A binder for this hemerythrin-like domain-containing protein from Hypocreomycetidae has to cover a largely helical surface where aromatic rings and methionines lie among histidines and charged side chains. The chemical problem is to bury the greasy parts without stranding the polar groups between them. No experimental data stand behind what follows: the structures and the binding outcomes are all predictions.

Target sequence: MAPLTDAEFKAYNRLAEKMENFHGHFKRTWRFLEKVCEAEDLPDGIRLVDLINEGLSFCMSLEMHHNIEETYFFPLLARRMREFQVGNESPLLEQHRVIHKGLQELNNYLSVCRTSQSHFNCKSMKSKMSSWSDVLWEHLDDEVQSLGAENMRRYWTVDEMNHIYM

Starting design: SKSALEFLAKDRKEFLKMEMGFARNAAKHIKSEKALKLVEKILSIIEKGDLENFKEAKKFFKELRKEIKKKLKKEKQ

Predicted structure:
């Protein structure tokens, strides 16, 4: 295929770049939560309730993001793109299913800890994160890759790209 | 550290602006004022971090999913 011009590349790569910005937030928050749990002591100036609230905010934010993707964004892409269609051959949707389960478990644990902080311990939180961490990180990269310019140009024109809303 | 929490709070605000834009674009595309109002309720809950409203946010997520699916089916027709 012919090389993309700079203007064509910007149009075809637009969704991947925007998605990467969303994913940056999730990656930075995850690393913070993971680091605090691995240290097994709260850093100076961080209360336990602050950590719990940060984890709950993470769960709600990722849940909302994935809900919009599954109900709006992915169905539009799935009109042409196999990568976003329901089925065992769509690793993105299978990854979402695993992530939803992980989010439910982490959220339920932290919700109990929010009402009774004596239930919190770093080993439990690490367990609630580590069981799906590899799938999350793989998914955050795989989704961006699927939205990359060279893949999108296979399915859409530049004009059509301008009418895919994110 | 305290500065890490301050960084993450600022980072979350920027994320929520992007997510609000994503959801508003979806609501505008499907021409649904109901969807836009649901998005704003959910984002307000996330921004405030109010644990007591988490179950309510899940109800709003379910309503939003139904509204988007309904409108997208009509758009395809």
């Amino acid at each position: 295929m012919a090389p993309l011009t700079d203007a064509e590349f910007k149009a075809y790569n637009r969704l991947a770049e925007k998605m990467e910005n969303f994913h940056g937030h999730f990656k930075r928050t995850w690393r913070f939560l993971e680091k605090v749990c691995e240290a097994e002591d709260l850093p100076d100036g961080i209360r336990l309730v602050d950590l719990i609230n940060e984890g709950l905010s993470f769960c709600m934010s990722l849940e909302m993001h994935h809900n919009i993707e599954e109900t709006y964004f992915f169905p539009l892409l799935a009109r042409r793109m196999r990568e976003f269609q329901v089925g065992n051959e769509s690793p993105l949707l299978e990854q979402h299913r695993v992530i939803h389960k992980g989010l439910q478990e982490l959220n339920n644990y932290l919700s109990v800890c929010r009402t009774s902080q004596s239930h919190f311990n770093c080993k439990s939180m690490k367990s609630k994160m580590s069981s799906w961490s590899d799938v999350l990180w793989e998914h955050l990269d795989d989704e961006v890759q699927s939205l990359g310019a060279e893949n999108m140009r296979r399915y859409w024109t530049v004009d059509e790209m301008n009418h895919i809303y994110m | 550290s305290k500065s890490a929490l301050e960084f993450l709070a600022k980072d979350r605000k920027e994320f929520l602006k992007m997510e609000m834009g994503f959801a508003r674009n979806a609501a505008k595309h499907i021409k649904s004022e109901k969807a836009l109002k649901l998005v704003e309720k959910i984002l307000s809950i996330i921004e405030k971090g109010d644990l007591e409203n988490f179950k309510e946010a899940k109800k709003f997520f379910k309503e939003l999913r139904k509204e988007i699916k309904k409108k997208l089916k009509k758009e395809k027709q």

The starting design was a 77-residue minibinder of three helices, the first supplying most of the interface. Each candidate carried one substitution and was compared with the template, the best design up to that point.

## Candidate 1: L8M

Leu8, in the binder's first helix, lay against the target's Phe32 and Glu54. The predicted verdict on L8M was neutral for binding, and the template stayed.

Met8 kept those neighbours and reached the target's Thr29, while the binder's Leu5 lost touch with Phe32. The gain and loss may have cancelled.

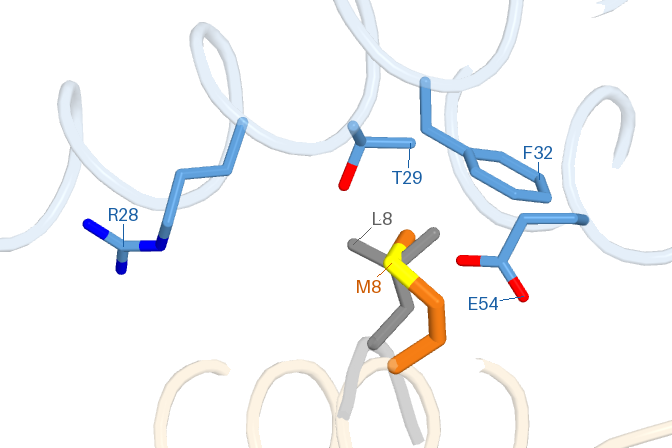
The L8M site, with the old side chain in gray, the new one in orange, and target residues Arg28, Thr29, Phe32 and Glu54 in blue. Throughout, dashed lines are the polar contacts of just the one model drawn; the discussion ignores those that don't recur across predictions.

## Candidate 2: L5M

One turn earlier, the binder's Leu5 rested on the target's Phe32, Ile46 and Asp50. The binder bearing L5M performed like the template in the prediction and was not kept.

Met5 met the same residues, and the binder's Leu51 picked up the target's Leu56. Either flexible hydrophobic side chain seemed adequate for this patch.

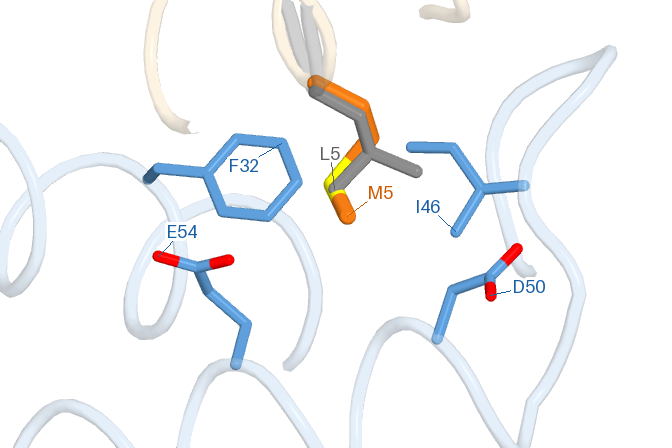
L5M beside the target's Phe32, Ile46, Asp50 and Glu54.

## Candidate 3: I68V

Ile68, in the binder's third helix, touched the target's Thr71 and Tyr72. With I68V engineered in, the target was expected to find the binder a looser partner, so isoleucine stayed.

Val68 retained Thr71 but fell short of Tyr72. Valine is one carbon smaller, and that lost reach toward the aromatic ring probably explained the cost.

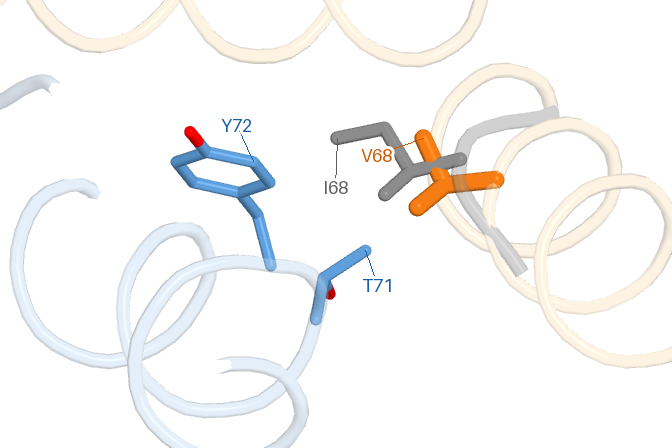
I68V with the target's Thr71 and Tyr72.

## Candidate 4: N53Q

Asn53, in the loop between the binder's second and third helices, had no persistent contact with the target. For variant N53Q, computed affinity increased, and it became the template.

Gln53 made no lasting contact either, but its neighbours did. The binder's Leu51 gained the target's Val49 and a backbone hydrogen bond to Arg114, and the binder's Phe54 gained the target's Leu56. The benefit was presumably indirect, through how the loop sat.

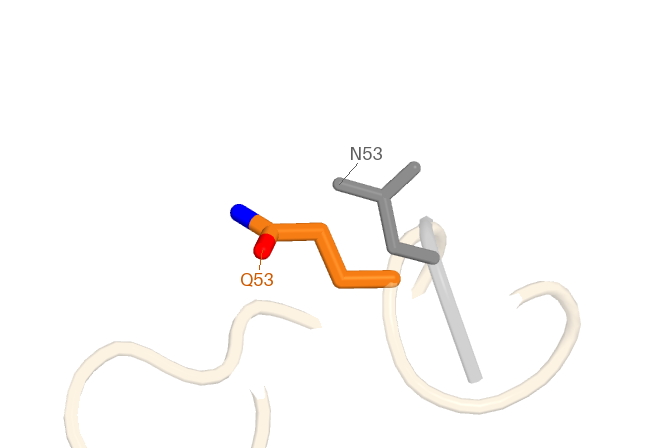
N53Q, with the old binder laid onto the new pose and no target residue near enough to draw.

## Candidate 5: K2E

Lys2, at the start of the binder's first helix, only grazed the target's Asp44. Bearing K2E, the binder was predicted to bind with about the same strength, and the template stood.

Glu2 had no stable partner on the target. That even a charge reversal went unnoticed suggested that this position contributed little.

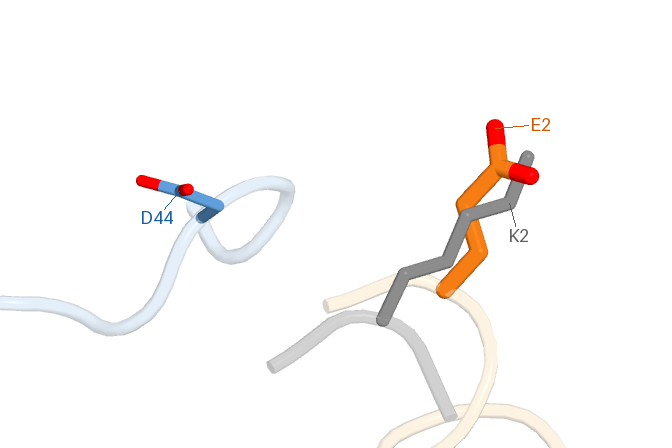
K2E near the target's Asp44.

## Candidate 6: F54Y

In the template, the binder's loop residue Phe54 sat against the target's Asn53, Leu56 and Met60. F54Y rendered the binder less potent at binding in the model, and it was dropped.

Tyr54 held only Met60. The binder's Arg65 gained contact with the target's Asn67, but binder residues Asn25, Val39 and Leu51 lost the target's Tyr165, Met64 and Val49, respectively. The site appeared to suit a plain phenyl ring, perhaps having no good place for an added hydroxyl.

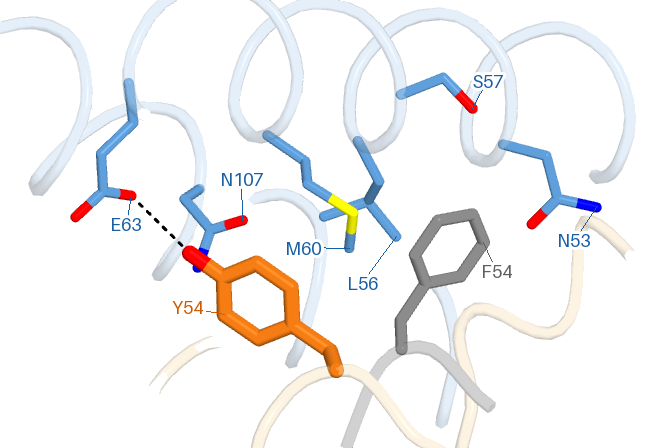
F54Y among the target's Asn53, Leu56, Ser57, Met60, Glu63 and Asn107.

## Candidate 7: H29L

His29, at the end of the binder's first helix, leaned on the target's Tyr72. The computed verdict on H29L was destabilizing for binding, leaving the template as it was.

Leu29 still touched Tyr72, but the binder's Glu19, Val39 and Ile42 all came away from the target's Met64. A purely hydrophobic side chain here may have shifted how the helices sat, though the local contacts did not show how.

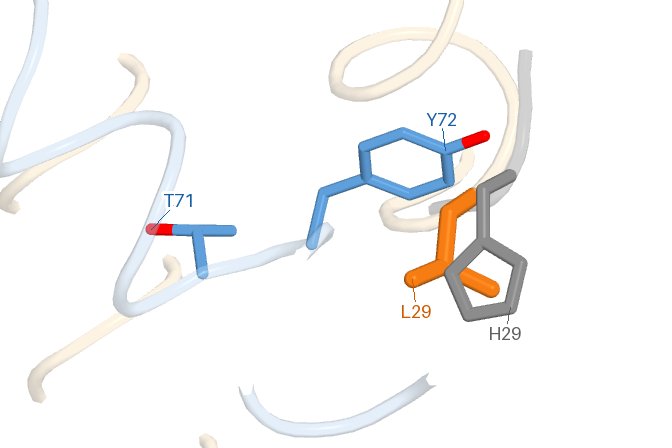
H29L beside the target's Thr71 and Tyr72.

## Candidate 8: H29N

H29N put a small amide in place of the same binder histidine against the target's Tyr72. The binder bearing it outperformed the template in the prediction and took its place.

Asn29 also touched Tyr72, and the contacts offered no explanation for the gain. Set beside the leucine result, it suggested that a compact polar group suited this helix end.

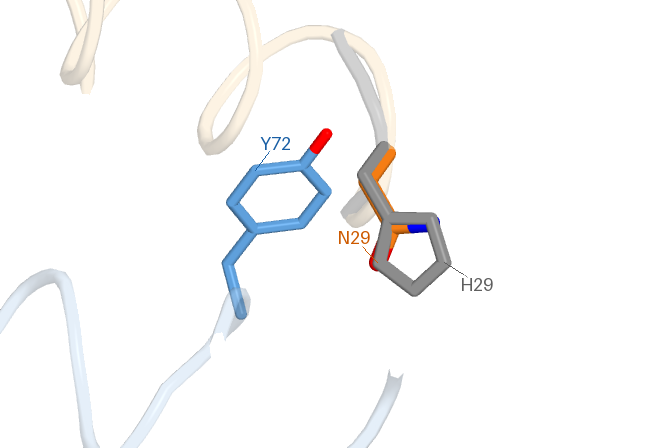
H29N with the target's Tyr72.

## Candidate 9: F54M

F54M replaced the binder's loop phenylalanine, still lying on the target's Asn53, Leu56 and Met60. The target was expected to find this candidate a far looser partner, and it was set aside.

Met54 kept only Met60, as tyrosine had. Being hydrophobic was apparently not enough, and a flexible chain probably could not reproduce the ring's broad, flat face.

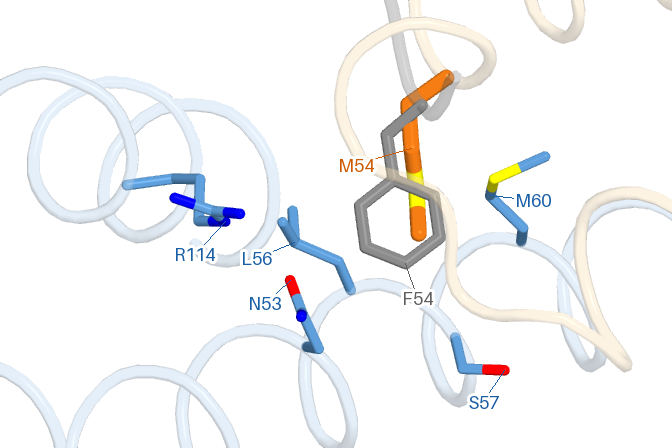
F54M with the target's Asn53, Leu56, Ser57, Met60 and Arg114.

## Candidate 10: F15T

Phe15, midway along the binder's first helix, nestled among the target's Phe22, His25, Phe26 and Ser61. For variant F15T, predicted affinity fell sharply, so the template remained.

Thr15 reached only His25. The binder's Asp11, Arg12 and Leu16 found new contacts nearby, but its Met18 lost the target's Asn21, and its Glu19 lost Met64 and a hydrogen bond to the His65 backbone. Taking the ring out of this aromatic cluster likely left a hollow that threonine could not fill.

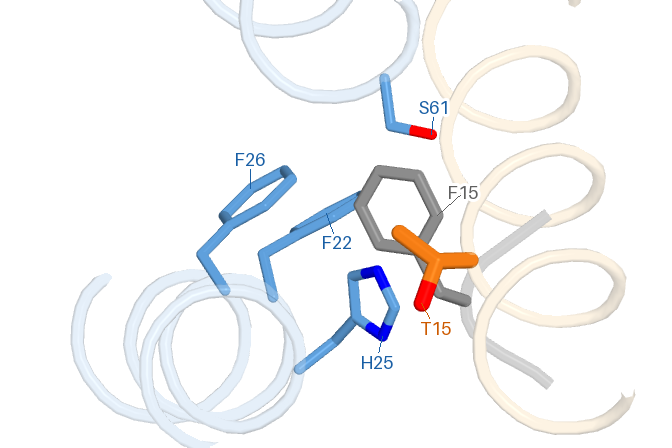
F15T facing the target's Phe22, His25, Phe26 and Ser61.

## Candidate 11: S32T

Ser32, at the start of the binder's second helix, did not consistently touch the target. Bearing S32T, the binder was modelled to bind more strongly, and this became the template.

Thr32 likewise stayed clear. The binder's Ala23, Ile30 and Lys34 gained the target's Ile68, Tyr72 and Thr71, respectively, while its Asn25 lost Tyr72 and its Glu19 and Val39 lost Met64. The extra methyl may have adjusted the turn between the helices, reseating that end of the binder.

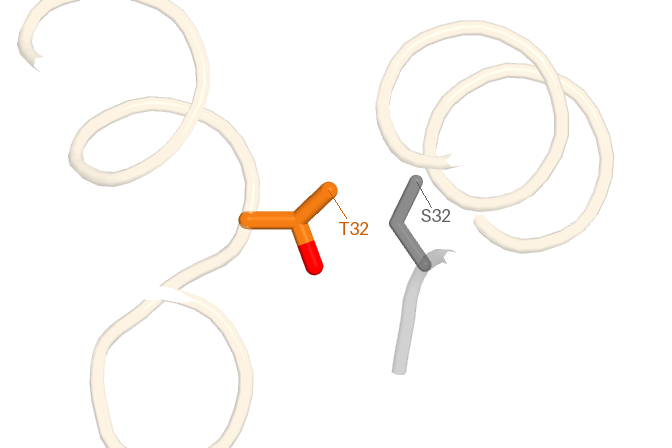
S32T, with the old binder superposed on the new pose and no target residue within drawing range.

## Candidate 12: E19D

Glu19, in the binder's first helix, contacted the target's Phe22, His65 and Ile68, hydrogen bonding to both the side chain and backbone of His65. E19D rendered the binder much less potent in the prediction and was discarded.

Asp19 kept Phe22 and the side-chain bond but lost Ile68 and the backbone bond. Despite gains elsewhere, including a hydrogen bond from the binder's Asn29 to the target's Tyr72, binder residues Ile30, Lys34 and Leu38 lost their hold on Tyr72, Thr71 and Asn67. With charge unchanged, the shorter reach was the likely cause.

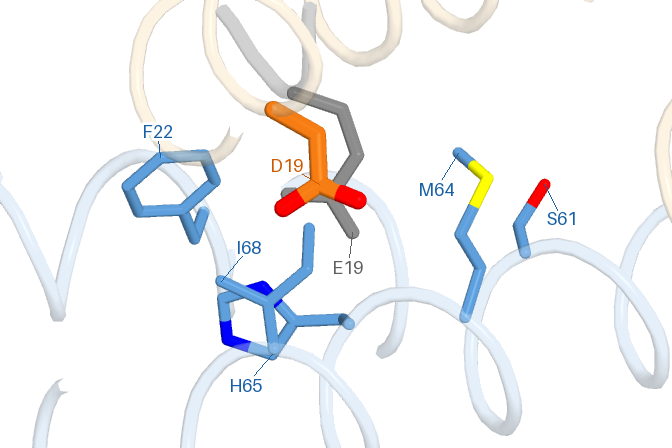
E19D amid the target's Phe22, Ser61, Met64, His65 and Ile68.

## Candidate 13: F54L

By now the binder's Phe54 lay on the target's Ser57, Met60 and Met64. The predicted verdict on F54L was destabilizing for binding, and phenylalanine stayed.

Leu54 kept Ser57 and Met60 but missed Met64. The binder's Leu8 and Arg12 gained contacts, while its Glu19 lost the bond to the target's His65 backbone and its Phe22 and Ala23 also gave up contacts. Again, the fit seemed to depend on phenylalanine's particular shape.

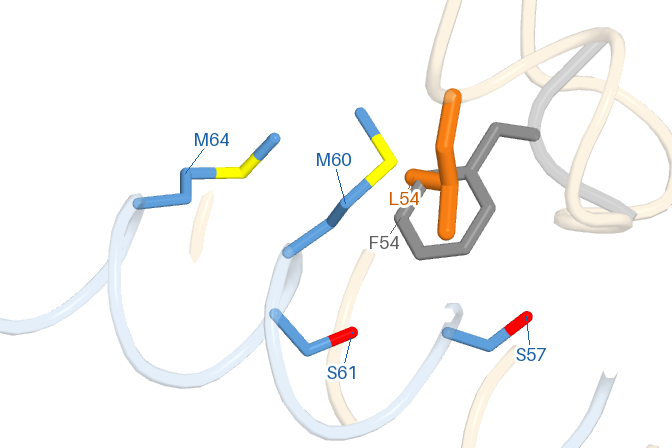
F54L against the target's Ser57, Met60, Ser61 and Met64.

## Candidate 14: F15Y

F15Y added a hydroxyl to the binder ring lodged among the target's Phe22, His25, Phe26 and Ser61. The binder bearing it performed like the template in the model and was not adopted.

Tyr15 preserved all those contacts and hydrogen bonded to the Ser61 backbone. The new bond may simply have repaid the cost of taking the hydroxyl out of water.

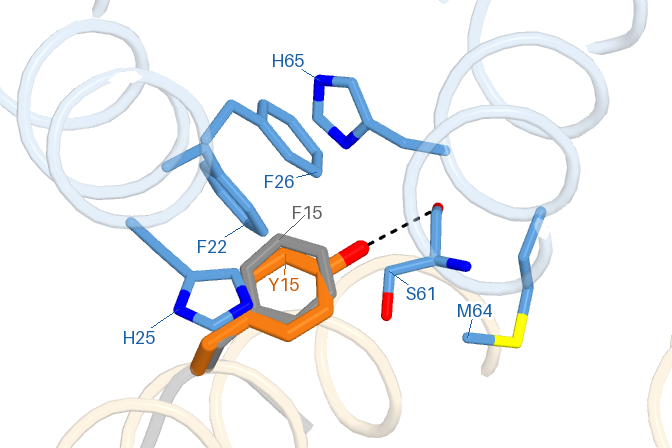
F15Y with the target's Phe22, His25, Phe26, Ser61, Met64 and His65.

## Candidate 15: F15M

F15M exchanged that binder ring, in the same cluster around the target's Phe22 and Phe26, for a thioether chain. The target was predicted to find this a much looser partner, and the template was retained.

Met15 touched the target's His25, Phe26 and Ser61 but not Phe22. Although a few contacts appeared elsewhere, the binder's Ile30, Lys34 and Leu38 lost theirs. Together with threonine and tyrosine, this pointed to a need for an aromatic ring.

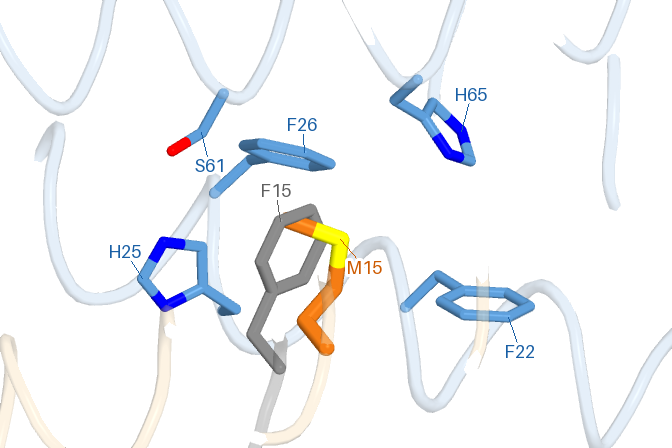
F15M among the target's Phe22, His25, Phe26, Ser61 and His65.

## What the target wants

The best design was candidate 11, carrying N53Q, H29N and S32T. It was predicted to bind far better than the start, with a confidently modelled interface.

Final design: SKSALEFLAKDRKEFLKMEMGFARNAAKNIKTEKALKLVEKILSIIEKGDLEQFKEAKKFFKELRKEIKKKLKKEKQ

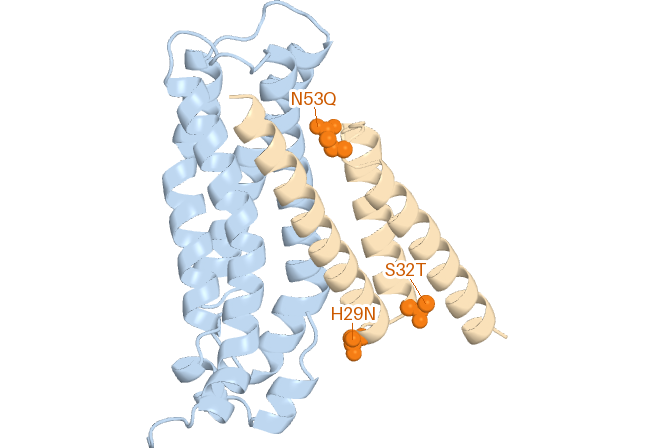
The final complex, with the target in pale blue, the binder in pale orange, and side chains that differ from the start as orange spheres.

The predictions favored an aromatic ring, phenylalanine or tyrosine, at binder position 15 against the target's Phe22 and Phe26. They favored phenylalanine at 54 over the target's Met60, and glutamate at 19, long enough to bond with both the side chain and backbone of the target's His65. Leucine and methionine served about equally at binder positions 5 and 8. The binder's Phe22, in a largely aromatic patch, and the salt bridges from its Asp11, Arg12 and Lys41 to the target's Arg28, Glu54 and Glu63 also featured in the final interface but went untested.

Around that core, the predictions favored modest polar substitutions in or beside the binder's loops: Asn29, Thr32 and Gln53, the last two without steady target contact. They argued against removing the ring at 15, putting tyrosine, methionine or leucine at 54, shortening Glu19, and placing leucine at 29. Trimming Ile68 was also disfavored early on, though that residue lay outside the final interface.